User: The target is the regulatory protein RecX from Veillonellaceae: MKRASLSPEDQVRSIHFKYEIPEDRVQAALDRGFRFGDVDQAALLSCLSEASMEDILAMRKDDPWGVIKKKLGLTAAVYEKTYLLHRAERLERFYGISAQRALTLLEEGYSNHWIRLAYLLEQHTGVKTEDIVHSRKKSEKWKPWAERVLHVSPEDFTAWIAETRNPSLAKKQ

The starting nanobody is: QLQLVESGGGLVQAGGSMRLSCAASRNIFTYIMGWHRQAPGKQRELVAKIFLELTTYADSVKGRFTISRDNTKNTVYLQMNSLKVEDTAVYYCAASNRGTREKYWGQGTQVTVSS

Predicted structure:
Amino acid sequence: MKRASLSPEDQVRSIHFKYEIPEDRVQAALDRGFRFGDVDQAALLSCLSEASMEDILAMRKDDPWGVIKKKLGLTAAVYEKTYLLHRAERLERFYGISAQRALTLLEEGYSNHWIRLAYLLEQHTGVKTEDIVHSRKKSEKWKPWAERVLHVSPEDFTAWIAETRNPSLAKKQ
Amino acid sequence: QLQLVESGGGLVQAGGSMRLSCAASRNIFTYIMGWHRQAPGKQRELVAKIFLELTTYADSVKGRFTISRDNTKNTVYLQMNSLKVEDTAVYYCAASNRGTREKYWGQGTQVTVSS
Repeated sequence: MKRASLSPEDQVRSIHFKYEIPEDRVQAALDRGFRFGDVDQAALLSCLSEASMEDILAMRKDDPWGVIKKKLGLTAAVYEKTYLLHRAERLERFYGISAQRALTLLEEGYSNHWIRLAYLLEQHTGVKTEDIVHSRKKSEKWKPWAERVLHVSPEDFTAWIAETRNPSLAKKQ
Repeated sequence: QLQLVESGGGLVQAGGSMRLSCAASRNIFTYIMGWHRQAPGKQRELVAKIFLELTTYADSVKGRFTISRDNTKNTVYLQMNSLKVEDTAVYYCAASNRGTREKYWGQGTQVTVSS
């Protein structure tokens, strides 16, 4: 099922936001006639490899994505690890938790949102993110849990959440 | 910028062992770290690289050389065993970010393997 097309401006902003590639580089790729879907995929693979988005797009002229991933050394294991590291680096850049700490928690299966909120609570309470993440069960809502366990009022927690940047273009929460 | 300083090189007899160290000026956790070498009259070649816990080796050194890192010390190591005269080269530490073509290089350390 195809999604509705993004405007050209929204295409550039989407790729810039997700992969932190300067908008002028994204625009240049689209101006050269590459499709949005190919630019989006090349941008992702550039975050996972030593190749630039532009080098990957050059390969795309002749090769399917499976061949390109192989040329980039992106076996399934390498792909998974680099994708988690990409997420960890974004958590560090947007929220300040070290990429190493974030990667460990991502490898344990915790979501970006879980790690983000736990680190926010650490910054205000001094309780380690890892201890927070490991002690809250998925069935527990964050605010009631933080009030009961950390003695953080729901009002304070709401205010602290409002102080942080949203790492996603989609504000569907 | 990221600065890399190699140490541990020198003279060693064939069959011997040596460990090279590369101290980085900043946290290297997110970098692809590697060792390259350049023998007299030859082009610089990759010896080994490490990214997280994933390692890659040149065929000529597999089973003899081991790359490792200590992120708490921002240091990368190259353990070289069963050294051969043809391993004689200047060894360079390298670091690169993903998604760019930028590389950072150390000044190099000489390894000389005598027969």

Where do they meet?

Reply: Every structure and outcome here is computed, not measured. Numbering runs sequentially along each chain.

The site combines target helices, bearing Lys81, Leu85, Glu89 and Leu103, with a loop from Ser49 to Ser52. The binder's Phe29 in CDR1 and Phe51, Leu52 and Leu54 in CDR2 rest on the helices. Its Lys49, Glu53 and Arg98 form salt bridges with the target's Glu50, Lys81 and Glu89, respectively. Each variant changes the best binder so far, the incumbent, and is compared with it.

User: What does Leu52 to Phe do?

Reply: It ranks worse. Leu52 lies against the target's Lys81 and Leu85, whereas the variant cannot be placed reliably. A rigid ring may fit poorly here.

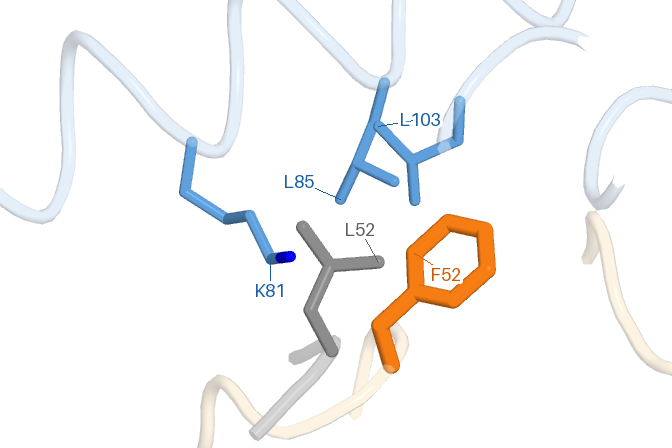
Leu52 to Phe, with the old side chain gray, the new one orange, and target Lys81, Leu85 and Leu103 blue. Here and below, any dashes link polar atoms that lie close in one sampled model; the text counts only contacts that most of the models share.

User: And Phe29 to Asn with Ile32 to Asn?

Reply: The pair is predicted to impair binding. In CDR1, Phe29 covers the target's Leu85, Ala99, Gln100 and Leu103, while Ile32 touches target Glu50. With two polar amides instead, the binding geometry is uncertain, and either change could be responsible.

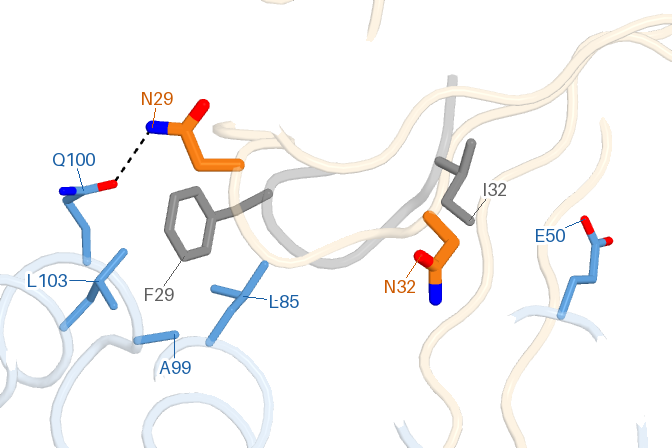
Phe29 to Asn and Ile32 to Asn, with target Glu50, Leu85 and Leu103.

User: What about Phe29 to Asn alone?

Reply: This is also a poorer predicted binder. No dependable arrangement emerges, probably because a small amide cannot replace the ring on a largely nonpolar patch.

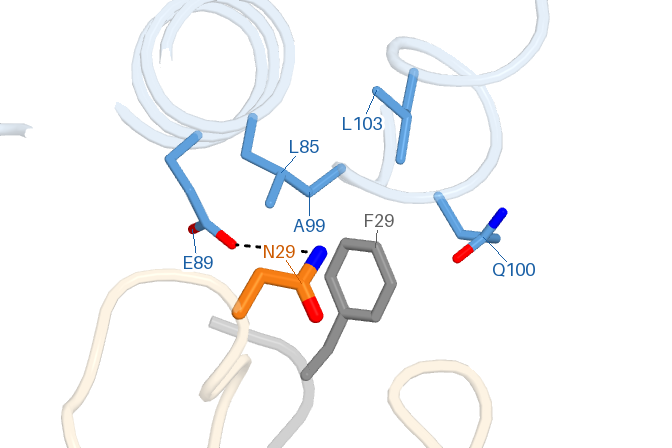
Phe29 to Asn beside target Leu85, Ala99, Gln100 and Leu103.

User: In CDR3, how do Asn97 to Arg and Gly99 to Ile fare?

Reply: Together they are computed to be unfavorable. Asn97 has no consistent contact, but Gly99 makes a backbone-to-backbone hydrogen bond with target Ser46. Isoleucine might restrict a loop shape that glycine allows, though the variant's placement is unresolved and the arginine could also matter.

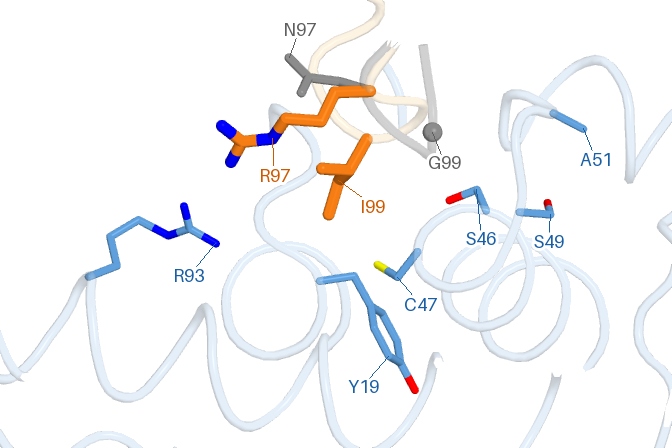
Asn97 to Arg and Gly99 to Ile, overlaid on the incumbent's pose near target Ser46, Cys47 and Ser49.

User: Ile32 to Gly?

Reply: Predicted affinity falls. Glycine removes the side chain that leans on target Glu50 and may loosen CDR1, although the modelled complex is too uncertain to confirm this. The starting design remains the incumbent.

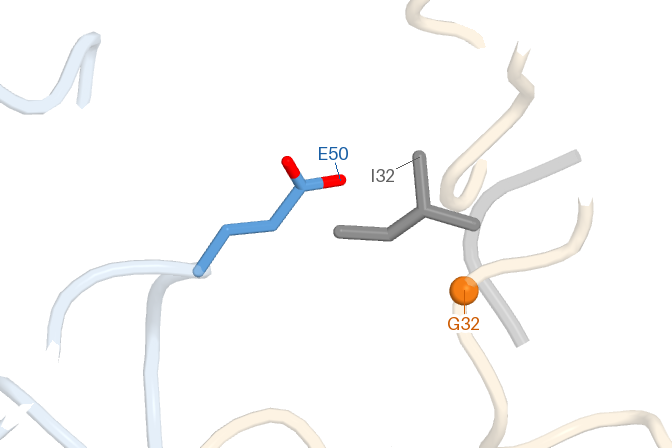
Ile32 to Gly beside target Glu50.

User: What happens with Arg101 to Lys?

Reply: It ranks far better and becomes the incumbent. Arg101, in CDR3, has no stable partner. The lysine hydrogen-bonds to the backbone of target Ser46, Ser49 and Ala51, makes another hydrogen bond to Ser46, and lies along Glu50 and Ala51. The binder's Arg98 also gains contact with target Thr82. A compact ammonium group probably fits among the backbone oxygens better than arginine's broad, flat tip.

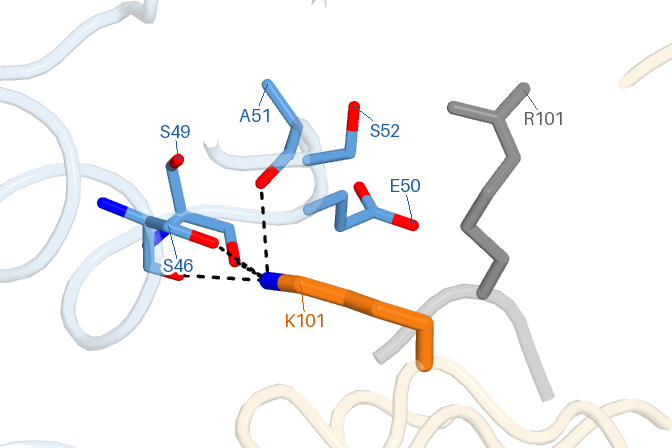
Arg101 to Lys, with the old binder overlaid on the new pose near target Ser46, Ser49, Glu50 and Ala51.

User: How about Phe29 to Thr?

Reply: Predicted affinity falls sharply. The incumbent's ring sits on target Ala99, Gln100 and Leu103, while the variant finds no convincing fit. Threonine seems too short and polar to span that surface.

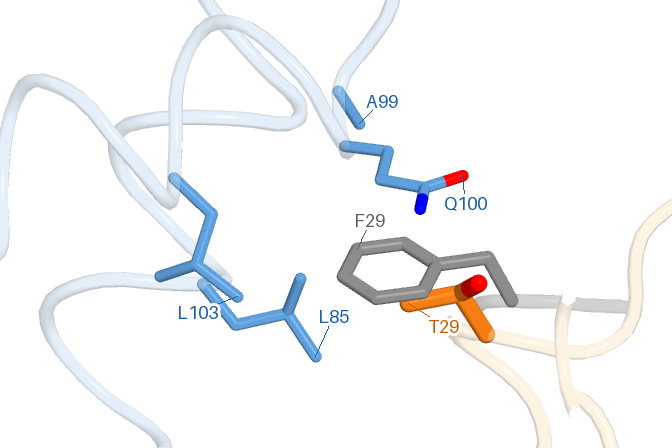
Phe29 to Thr facing target Leu85, Ala99, Gln100 and Leu103.

User: Phe51 to Tyr together with Arg98 to Lys?

Reply: That variant ranks far worse. Phe51 contacts target Thr82 and Leu85, and Arg98 engages the target's Cys47 backbone, Thr82 and Glu89. The replacements cannot be located with confidence. Burying a hydroxyl may be costly, or lysine may fail to bridge arginine's partners; the effects are not separated.

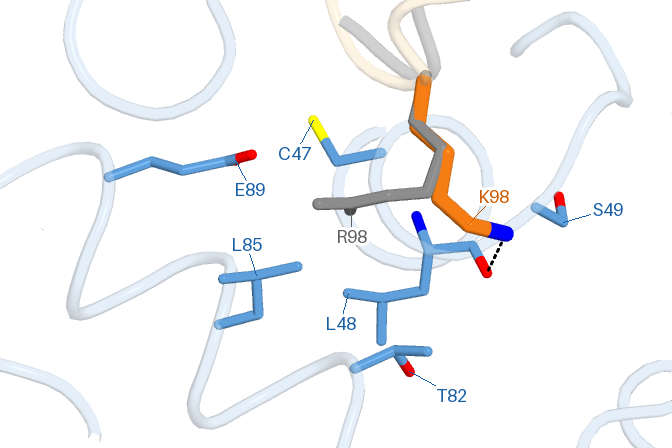
Arg98 to Lys among target Cys47, Thr82, Leu85 and Glu89.

User: And Ser96 to Asp with Lys101 to Thr?

Reply: The result is a far poorer predicted binder, with no trustworthy orientation. Threonine is probably too short for Lys101's hydrogen bonds. Ser96, in CDR3, only grazes target Glu50, and an aspartate there could also repel that carboxylate.

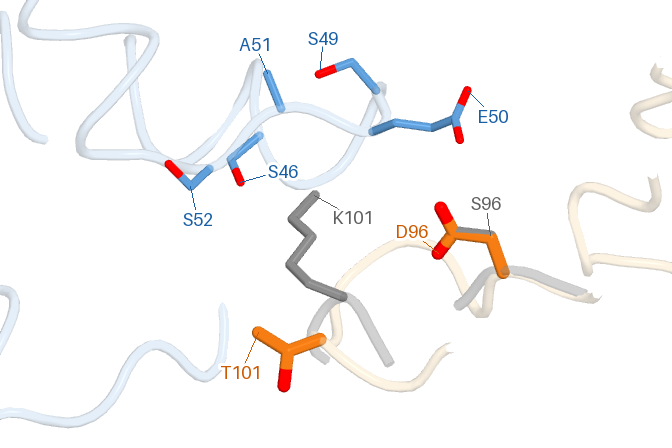
Ser96 to Asp and Lys101 to Thr, overlaid on the incumbent's pose near target Ser46, Ser49, Glu50 and Ala51.

User: What does Lys49 to Tyr do?

Reply: It is predicted to impair binding severely. The CDR2 salt bridge to target Glu50 disappears, and the neutral tyrosine finds no lasting contact. The binder's Lys101 also loses a hydrogen bond to target Ser46, suggesting that the charge pair helps position neighboring contacts.

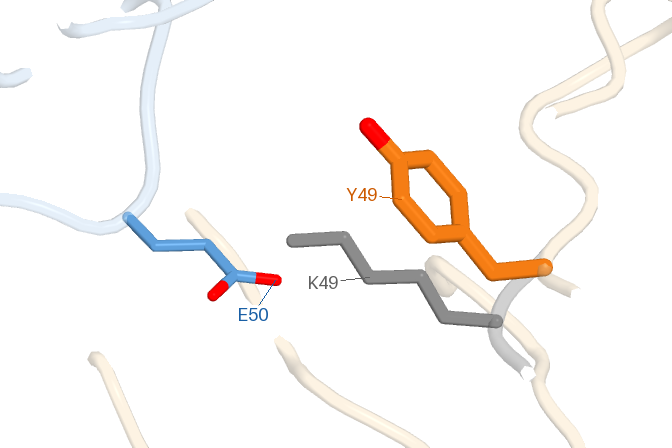
Lys49 to Tyr beside target Glu50.

User: Phe51 to Leu with Ser96 to Leu?

Reply: Predicted affinity rises sharply, and both changes carry forward. Leu51 keeps contact with target Leu85 but gives up Thr82, while Leu96 settles against target Glu50, which serine only brushed. Elsewhere, the binder's Lys49, Leu54 and Arg98 gain packing against target Glu50, Lys81 and Leu85, respectively, and Arg98 leaves Thr82. The surfaces may nest more closely, but neither change can be credited alone.

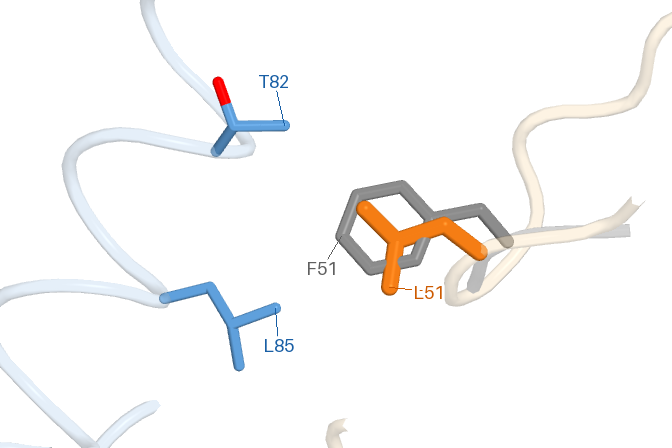
Phe51 to Leu beside target Thr82 and Leu85.

User: How does Leu52 to Val compare?

Reply: It ranks about the same, so leucine stays. Leu52 now reaches target Lys81, Leu85 and Leu103, and valine retains the two leucines. Those nonpolar contacts may be what matters most here.

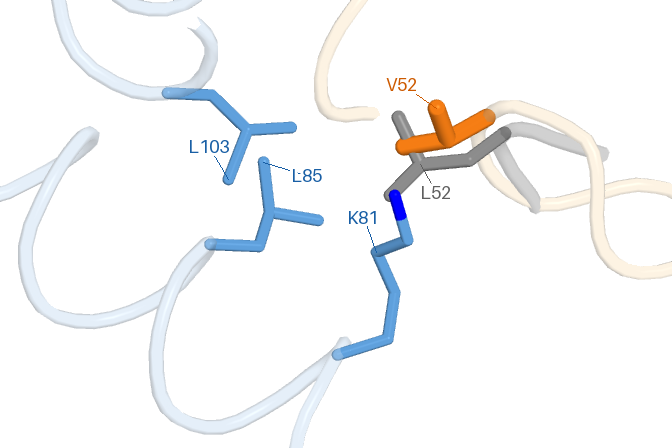
Leu52 to Val near target Lys81, Leu85 and Leu103.

User: What about Leu54 to Phe and Leu96 to Phe?

Reply: This is a better predicted binder and the new incumbent. Phe54 keeps target Val78 and Lys81 and adds Ala77, while Phe96 stays against target Glu50. The binder's Glu53 gains packing against target Lys81, though its Lys49, Arg98 and Lys101 each lose some packing. Broader coverage of the helix plausibly helps, but either ring could supply the gain.

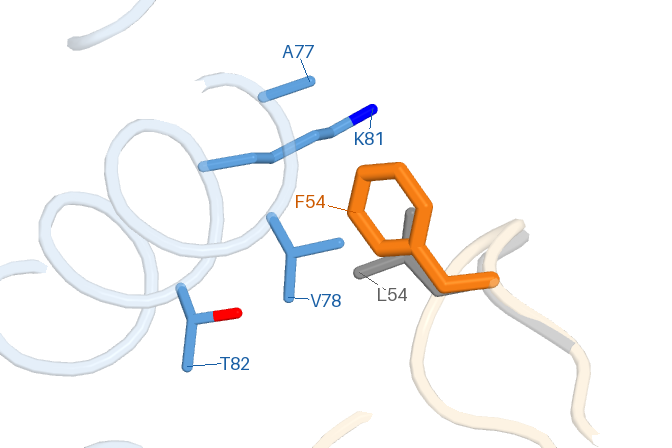
Leu54 to Phe near target Ala77, Val78, Lys81 and Thr82.

User: And Phe29 to Val with Phe96 to Arg?

Reply: The combination is computed to be strongly unfavorable. Valine holds only target Gln100, losing Leu85, Ala99 and Leu103. Arg96 keeps contact with target Glu50 and adds a salt bridge to it. The lost nonpolar coverage probably outweighs that bridge, consistent with the other Phe29 changes, though arginine may carry its own cost.

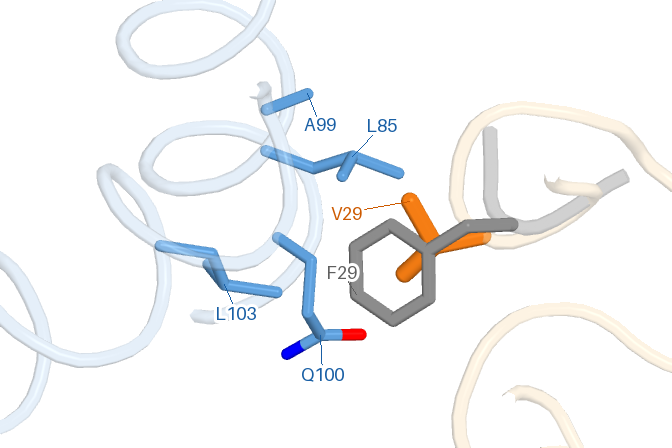
Phe29 to Val facing target Leu85, Ala99, Gln100 and Leu103.

User: Thr30 to Gly with Arg98 to Leu?

Reply: It ranks worse, and the incumbent stands. Thr30, in CDR1, rests on target Glu89, whereas glycine only skims Glu89 and Leu85. Leu98 still touches target Ser49 but lacks arginine's salt bridge to Glu89 and hydrogen bond to the Cys47 backbone. The binder's Leu51 and Leu52 also lose target Leu85. Both changes reduce contact with Glu89, so both may contribute.

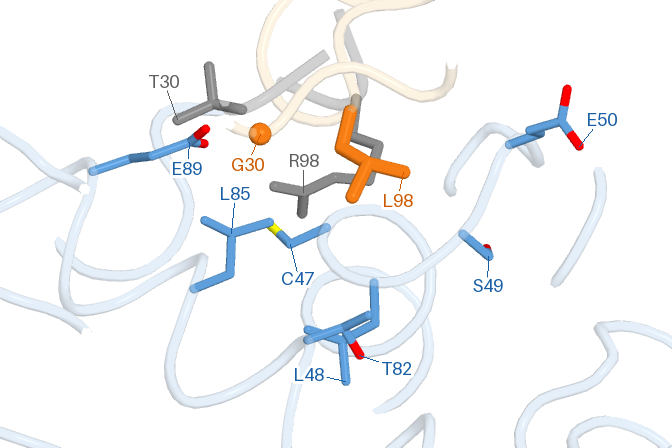
Thr30 to Gly and Arg98 to Leu near target Cys47, Ser49, Leu85 and Glu89.

User: Which design ranks best overall?

Reply: The one with Phe51 to Leu, Leu54 to Phe, Ser96 to Phe and Arg101 to Lys: QLQLVESGGGLVQAGGSMRLSCAASRNIFTYIMGWHRQAPGKQRELVAKILLEFTTYADSVKGRFTISRDNTKNTVYLQMNSLKVEDTAVYYCAAFNRGTKEKYWGQGTQVTVSS

It ranks far better than the start, and its interface is predicted with confidence.

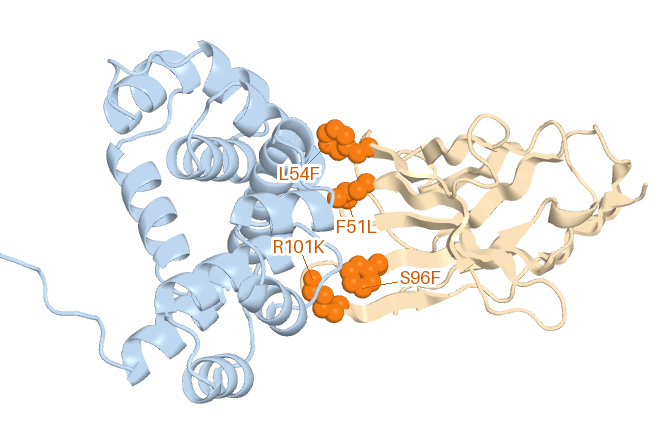
The whole final complex, with the target pale blue, the binder pale orange, and side chains that differ from the start as orange spheres.

User: What does this target want from a binder?

Reply: On the helices, the predictions favor nonpolar coverage. The binder's Phe29 spans the patch between target Leu85 and Leu103, and position 52 suits leucine or valine. Leu51 and Phe54 extend that surface, though their support comes from paired changes.

Around the target's loop, they favor lysine at binder position 101 for backbone hydrogen bonds and at 49 to pair with target Glu50, which the binder's Ile32 and Phe96 flank. The best design also keeps Arg98 and Thr30 against target Glu89, and Glu53 against target Lys81, although their individual contributions are untested.

The predictions argue against small or polar residues at binder position 29, glycine at 32, tyrosine at 49 and phenylalanine at 52. Keeping the same charge is no guarantee of the same fit: at 101, arginine and lysine are both positive, yet lysine gives the far better predicted binder.